How does a binder hold a small greasy patch ringed by charges of both signs? This site, on a plasmid stabilization system protein from Planctomycetia, poses that problem to a nanobody.

Target sequence: MPRLRYSAESKEDLKQIARFIARDKPGAAHQWVQKLREKCRLVAEHPDVGDARPELGNRIRSTYVGSSVIFFRRIEGFLEIARVIRGDVDEPQI

Starting nanobody: QVQLVESGGGMVQPGGSLRLSCAASGFTFSNYLMSWVRRAPGKGPEWVSYIFARNGATLYADSVKGRFTISRDNAKNTLYLQMNSLKPEDTALYYCARYNGRERKYDYWGQGTQVTVSS

Structure prediction before any mutation:
């Protein structure tokens, strides 16, 4: 089972998401980030979930939490969270 | 009519730097994930980097991370690739490509700009 690892970029992504939400609802920001982290842990346990994204290279896969998209990949020994992007599910041009 | 035109390639010594540009026209540039892809002599395409439309997030191939920086200027409809600490293995034809999220494919490509890194 690969170990979960966050890229430096994804750590910053989570901070920025938290800051965006916390401007209006500080408690909701913490809860949402915890929901994203829980999904990341589930992905590490089941790394074949979500969609393969061969068109984005680097063995990227994606999964959604609400309108947010988690991009992740398997690196030898690790499941790396590459980026966490706030998205609009009605706009497929990421 | 969609056009992507790369420029800025050339010959450079190992350890040198180059900045590639890709001028985009014929579409709303700011709505699209954009990518750099390269082809070394006798090899297939290798993804280098992309930059997302929505938040400007970037991803890099492991072989270039820390040395290359992708960026975009939406006001000028231009994609950039700053390449530092160049190595002979970076020698390739570098293409700019537009991502089509509905098809999950790159649907338009430039003609490429040659980068040659040699002593």
């Amino acid at each position: 089972m690969p170990r979960l690892r966050y890229s430096a970029e994804s750590k910053e992504d989570l901070k920025q998401i938290a800051r965006f939400i916390a401007r209006d609802k500080p408690g909701a920001a913490h809860q949402w980030v915890q929901k994203l982290r829980e999904k990341c842990r589930l992905v590490a346990e089941h790394p074949d979930v979500g969609d393969a994204r061969p068109e984005l290279g680097n063995r990227i896969r994606s999964t959604y939490v609400g309108s947010s998209v988690i991009f992740f990949r398997r690196i030898e020994g690790f499941l790396e969270i590459a980026r966490v992007i706030r998205g609009d599910v009605d706009e497929p041009q990421i | 009519q969609v056009q992507l035109v790369e420029s800025g390639g050339g010959m450079v010594q190992p350890g040198g730097s180059l900045r590639l540009s890709c001028a985009a026209s014929g579409f709303t540039f700011s709505n699209y994930l954009m990518s750099w892809v390269r082809r070394a002599p006798g090899k297939g395409p290798e993804w280098v980097s992309y930059i997302f439309a929505r938040n400007g997030a970037t991803l890099y191939a492991d072989s270039v991370k820390g040395r290359f920086t992708i960026s975009r200027d939406n006001a000028k409809n231009t994609l950039y690739l700053q390449m530092n600490s160049l190595k002979p293995e970076d020698t390739a034809l570098y293409y700019c490509a537009r991502y089509n999220g509905r098809e999950r494919k790159y649907d338009y490509w430039g003609q490429g700009t040659q980068v040659t890194v040699s002593s």

All structures and binding outcomes here are computed, not measured. Numbering is sequential along each chain, with no antibody scheme. Each step replaces nanobody residues in the baseline, the best design so far, and only improvements carry forward.

## Step 1: Position 52

Q: In CDR2, Phe52 rests against target Phe71 and Ile94. What does Phe52Tyr do?

A: The variant is predicted to bind worse, with no reliable placement. The added hydroxyl probably suits these nonpolar neighbours poorly.

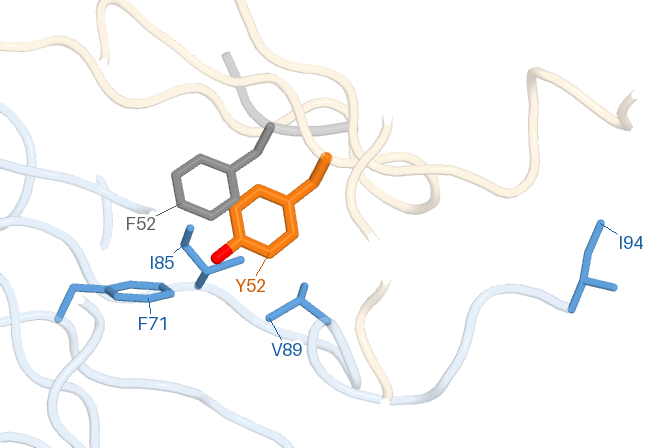
Phe52Tyr, with the old side chain gray, the new one orange, and target Phe71, Ile85, Val89 and Ile94 blue. Here and below, any dashes link polar atoms that lie close in one sampled model; the description keeps to bonds found in a majority of the models.

## Step 2: Positions 52, 58, 104

Q: Thr58 makes a backbone hydrogen bond to target Arg83. In CDR3, Arg104 forms a salt bridge with target Asp51 and touches Arg53 and Glu55. How does Phe52Val/Thr58Glu/Arg104Lys fare?

A: The predicted effect is strongly negative. No dependable structure emerges, so the blame cannot be divided, though valine may underfill the ring's space.

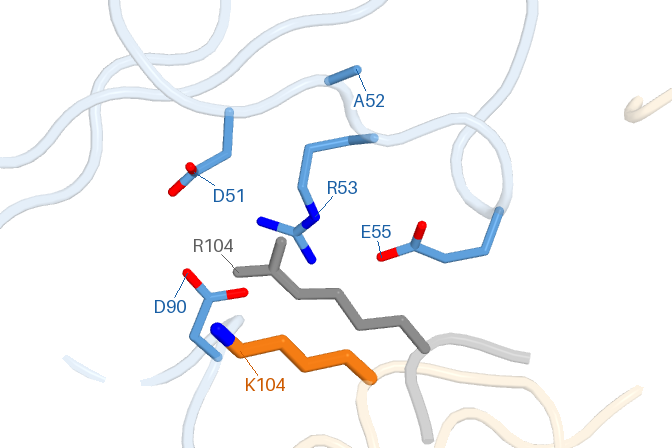
Arg104Lys near target Asp51, Arg53 and Glu55.

## Step 3: Positions 32, 52, 106

Q: Tyr32 in CDR1 lies against target Gln93, while Tyr106 in CDR3 grazes target Glu55 and Leu56. What follows from Tyr32Phe/Phe52Ile/Tyr106Phe?

A: The modelled interaction gets much weaker, and its geometry is uncertain. Branched isoleucine may substitute poorly for a flat ring, but the missing hydroxyls could also matter.

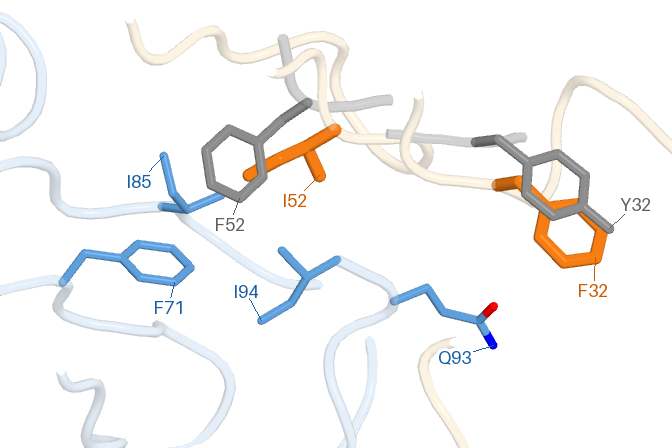
Phe52Ile and Tyr32Phe with target Phe71, Ile85, Gln93 and Ile94.

## Step 4: Positions 54, 58, 99

Q: Arg54 sits near the like charge of target Arg86. Tyr99 in CDR3 hydrogen-bonds to target Arg53 and Glu55 and touches Leu56. What about Arg54Met/Thr58Ile/Tyr99Phe?

A: This design is predicted to bind worse, without a settled pose. Losing tyrosine's hydrogen bonds may outweigh any relief from repulsion.

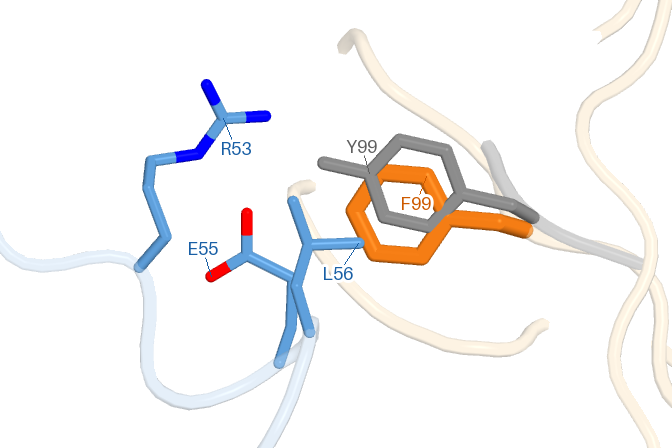
Tyr99Phe overlaid on the baseline pose, with target Arg53, Glu55 and Leu56.

## Step 5: Positions 52, 106

Q: Phe52Met/Tyr106Asn replaces the rings beside target Phe71 and Glu55, respectively. What happens?

A: The predicted effect is large and negative. Contacts cannot be assigned, though flexible methionine may pack less well than phenylalanine.

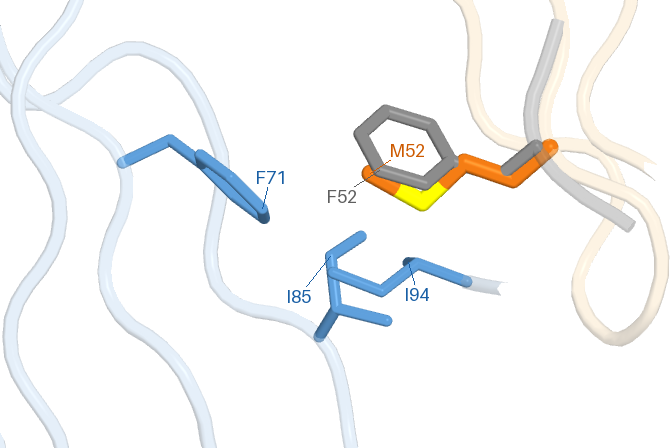
Phe52Met overlaid on the baseline pose, with target Phe71, Ile85 and Ile94.

## Step 6: Position 55

Q: Asn55 in CDR2 only brushes target Ile85. What does Asn55Ser do?

A: It is predicted to bind better and becomes the baseline. Ser55 hydrogen-bonds to target Asp90 through both backbone and side chain. A compact hydroxyl donor plausibly suits that acidic loop.

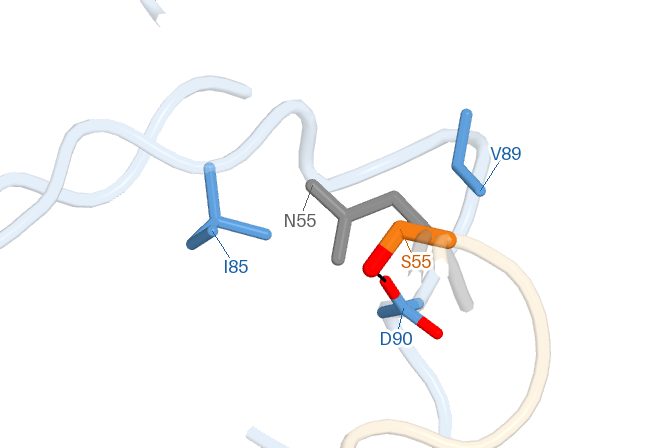
Asn55Ser near target Ile85, Val89 and Asp90.

## Step 7: Position 99

Q: Tyr99 retains its bonds to target Arg53 and Glu55 and now lies against Glu55, Leu56 and Gln93. How does Tyr99Asn fare?

A: The modelled interaction gets far weaker, with no trustworthy arrangement. Asparagine can hydrogen-bond, but probably lacks the ring's reach and packing surface.

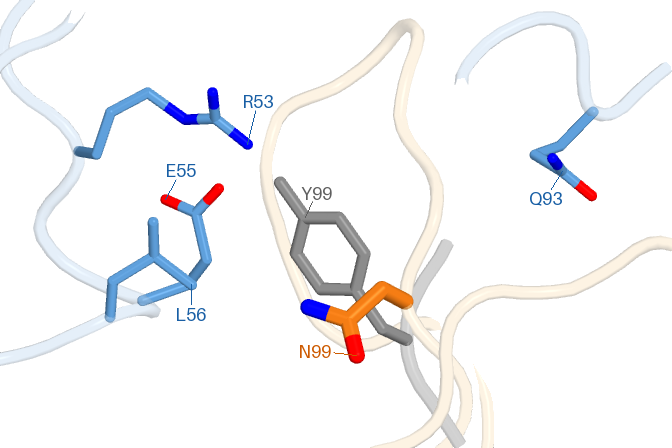
Tyr99Asn with target Arg53, Glu55, Leu56 and Gln93.

## Step 8: Positions 50, 53, 99

Q: Tyr50 in CDR2, like Tyr99, contacts target Leu56, and Ala53 skims target Asp90. What comes of Tyr50Ile/Ala53Asn/Tyr99Trp?

A: The predicted effect is negative. Ile50 meets target Glu55 and Leu56, while Asn53 remains peripheral. Trp99 touches target Pro54 and Glu55 without tyrosine's hydrogen bonds, and Arg104 loses its salt bridge to target Asp51. Extra packing elsewhere apparently cannot repay those polar losses.

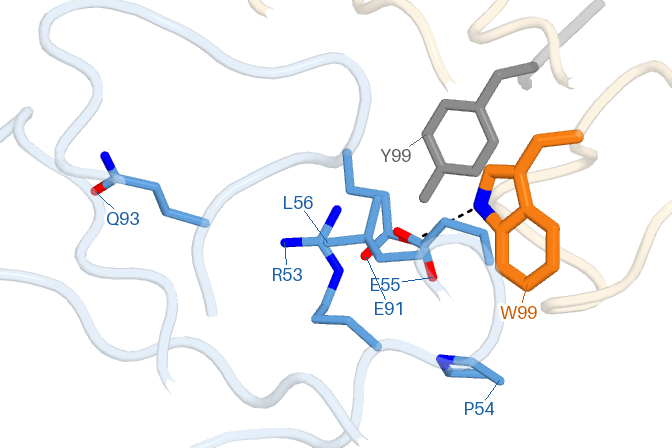
Tyr99Trp near target Arg53, Pro54, Glu55 and Leu56.

## Step 9: Position 52

Q: Phe52 now nestles among target Phe71, Ile85, Asp90 and Ile94. What does Phe52Lys do?

A: The variant is predicted to bind far worse, and its placement is unresolved. Putting a charge among mostly greasy neighbours probably costs more than the nearby acid can return.

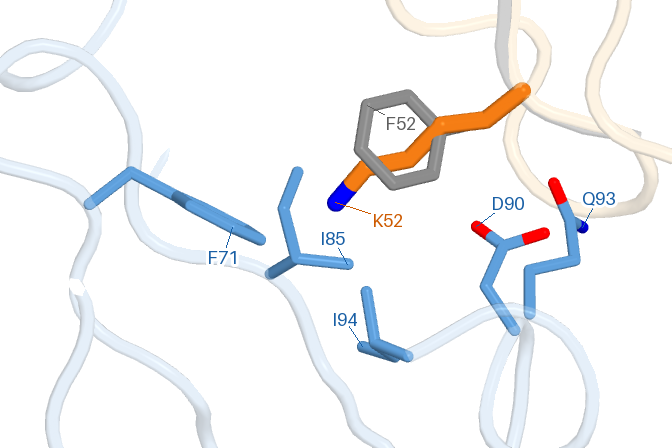
Phe52Lys overlaid on the baseline pose, with target Phe71, Ile85, Asp90 and Ile94.

## Step 10: Positions 54, 55, 104

Q: Arg54 touches target Val89, Ser55 bonds to target Asp90, and Arg104 pairs with target Asp51. What about Arg54Asn/Ser55Phe/Arg104Asp?

A: The modelled interaction gets much weaker, leaving no clear pose. Charge reversal at 104 and bulk at 55 are both plausible causes.

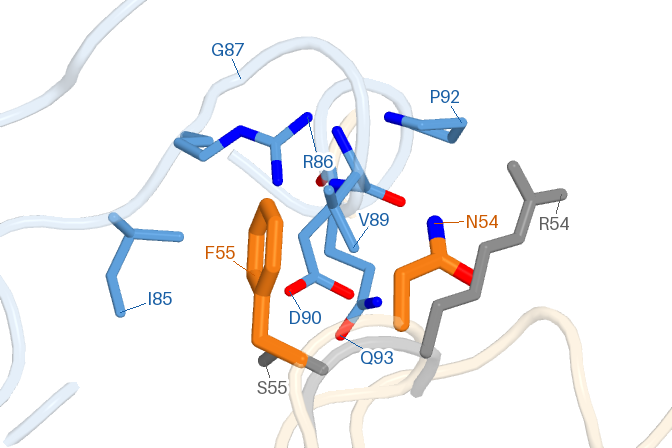
Ser55Phe and Arg54Asn overlaid on the baseline pose, near target Arg86, Val89 and Asp90.

## Step 11: Positions 52, 57

Q: Phe52 occupies the nonpolar patch, and Ala57 just reaches target Arg83 and Ile85. How does Phe52Ser/Ala57Asp fare?

A: The predicted effect is sharply negative, with uncertain contacts. Serine likely leaves a gap, and aspartate may be costly to strip of water.

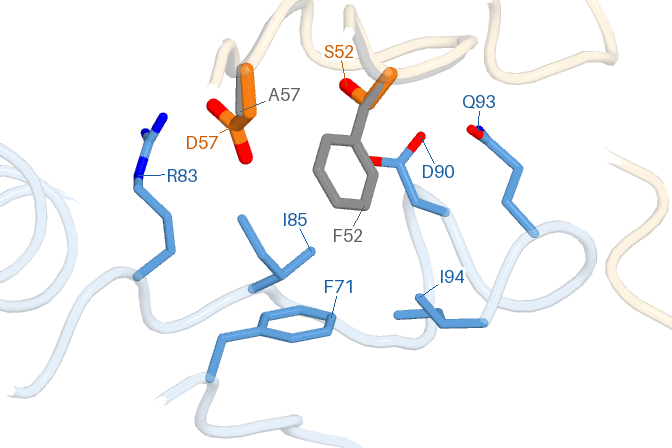
Phe52Ser/Ala57Asp overlaid on the baseline pose, near target Phe71, Arg83, Ile85 and Ile94.

## Step 12: Position 50

Q: Tyr50 leans on target Leu56. What follows from Tyr50Asp?

A: This nanobody is predicted to bind much worse and cannot be placed reliably. A short, charged side chain is presumably a poor cover for leucine.

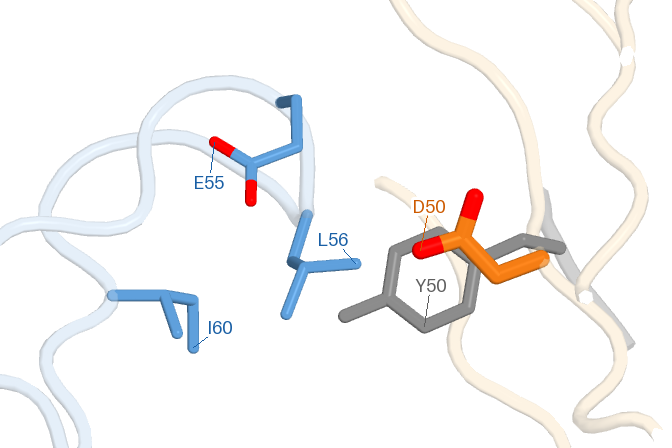
Tyr50Asp with target Glu55, Leu56 and Ile60.

## Step 13: Positions 50, 59

Q: Tyr50 contacts target Leu56, and Leu59 in CDR2 lies along target Arg83. What does Tyr50Trp/Leu59Phe do?

A: The modelled interaction gets stronger, and both replacements join the baseline. Trp50 covers target Leu56 and hydrogen-bonds to its backbone, Phe59 reaches target Ile60 and Ala82, and Tyr106 settles against target Glu55. The larger rings may together fill the interface better.

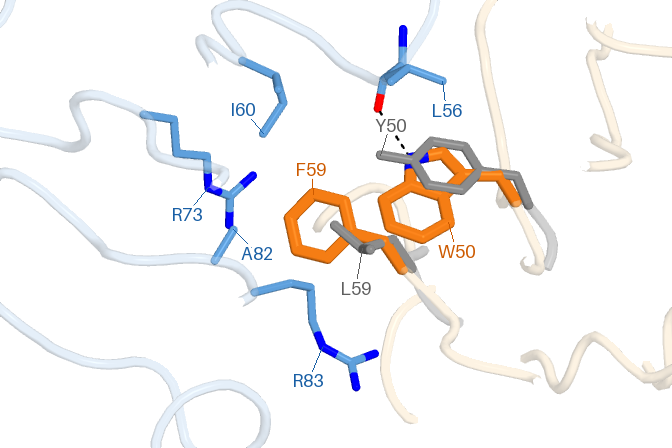
Tyr50Trp/Leu59Phe near target Leu56, Ile60, Ala82 and Arg83.

## Step 14: Positions 50, 55

Q: Trp50 and Ser55 hydrogen-bond to target Leu56 and Asp90, respectively. What about Trp50Tyr/Ser55Thr?

A: The predicted effect is negative. Tyr50 keeps the backbone bond, Thr55 touches target Asp90 without bonding, and Phe59 shifts from target Ile60 and Ala82 to Phe71 and Arg83. The smaller ring or the lost bonds could be responsible.

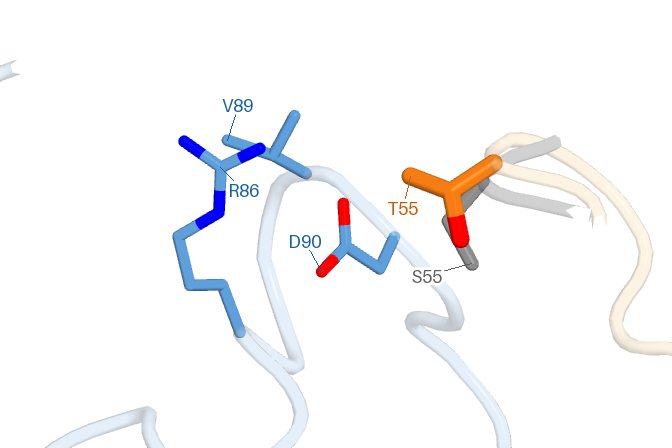
Ser55Thr with target Arg86, Val89 and Asp90.

## Step 15: Positions 53, 55, 59

Q: Ala53 grazes target Asp90, Ser55 bonds to it, and Phe59 covers target Ile60 and Ala82. How does Ala53Lys/Ser55Asp/Phe59Tyr fare?

A: It is predicted to bind better, so all three carry forward. Lys53 forms a salt bridge with target Glu91. Tyr59 keeps the packing, touches target Arg83 and hydrogen-bonds to Arg73. Elsewhere, Trp50 gains target Phe71 and Arg104 bonds to target Tyr64. Asp55 has no lasting contact, so these gains seem to outweigh the lost bonds to target Asp90.

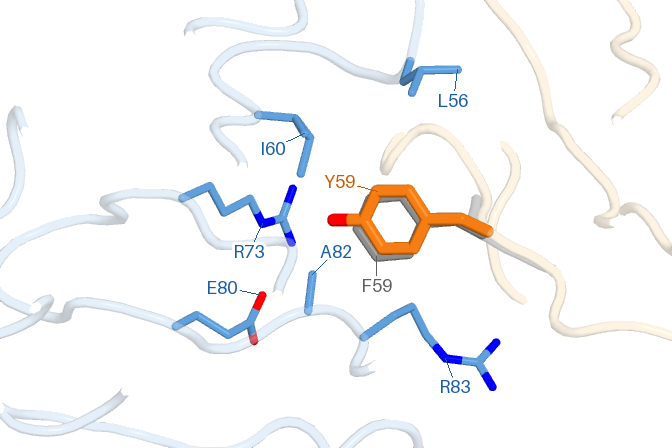
Phe59Tyr near target Ile60, Arg73, Ala82 and Arg83.

## Step 16: Position 104

Q: Arg104 engages target Asp51 and Tyr64 but sits near the positive target Arg53. What does Arg104Asp do?

A: The modelled interaction gets far weaker, with no credible pose. Trading attraction to target Asp51 for repulsion probably outweighs any benefit near Arg53.

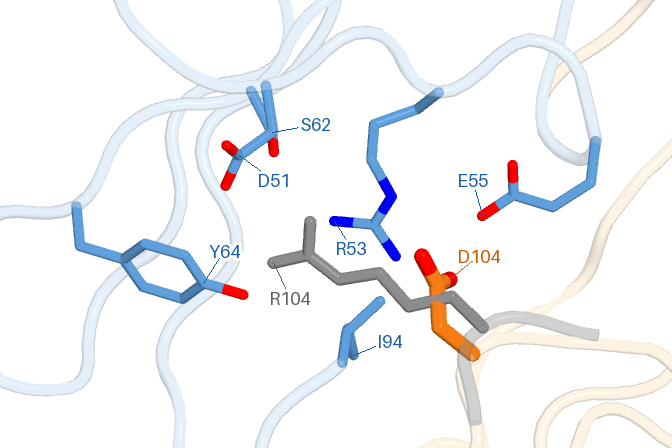
Arg104Asp overlaid on the baseline pose, near target Asp51, Arg53, Glu55 and Tyr64.

## What this target wants

The best design comes from step 15 and is predicted to bind far better than the start, in a confidently modelled complex. It carries Tyr50Trp/Ala53Lys/Asn55Asp/Leu59Tyr.

Final nanobody: QVQLVESGGGMVQPGGSLRLSCAASGFTFSNYLMSWVRRAPGKGPEWVSWIFKRDGATYYADSVKGRFTISRDNAKNTLYLQMNSLKPEDTALYYCARYNGRERKYDYWGQGTQVTVSS

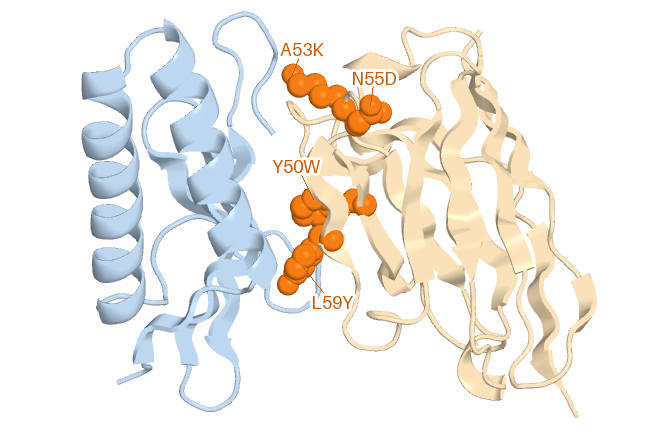
The final complex, with the target pale blue, the nanobody pale orange and side chains differing from the start as orange spheres.

The predictions favor an aromatic CDR2: Phe52 against target Ile85 and Ile94, Trp50 over target Leu56, and Tyr59 on target Ile60 and Ala82, bonding to Arg73. In CDR3 they favor Tyr99, bonding to target Arg53 and Glu55, and positive Arg104 facing target Asp51.

Around these contacts, Lys53 and Arg54 pair with target Glu91 and Asp88, while the unvaried framework residues Asp62 and Lys65 pair with target Arg73 and Glu9. Trp50, Lys53 and Tyr59 arrive in combinations, so their separate worth is unknown. Serine is favored over asparagine at 55, although the best design does without its bonds.

The predictions argue against an acid at 50 or 104, a short side chain at 99, and replacing Phe52, since every variant that does so is predicted to bind worse, even with tyrosine.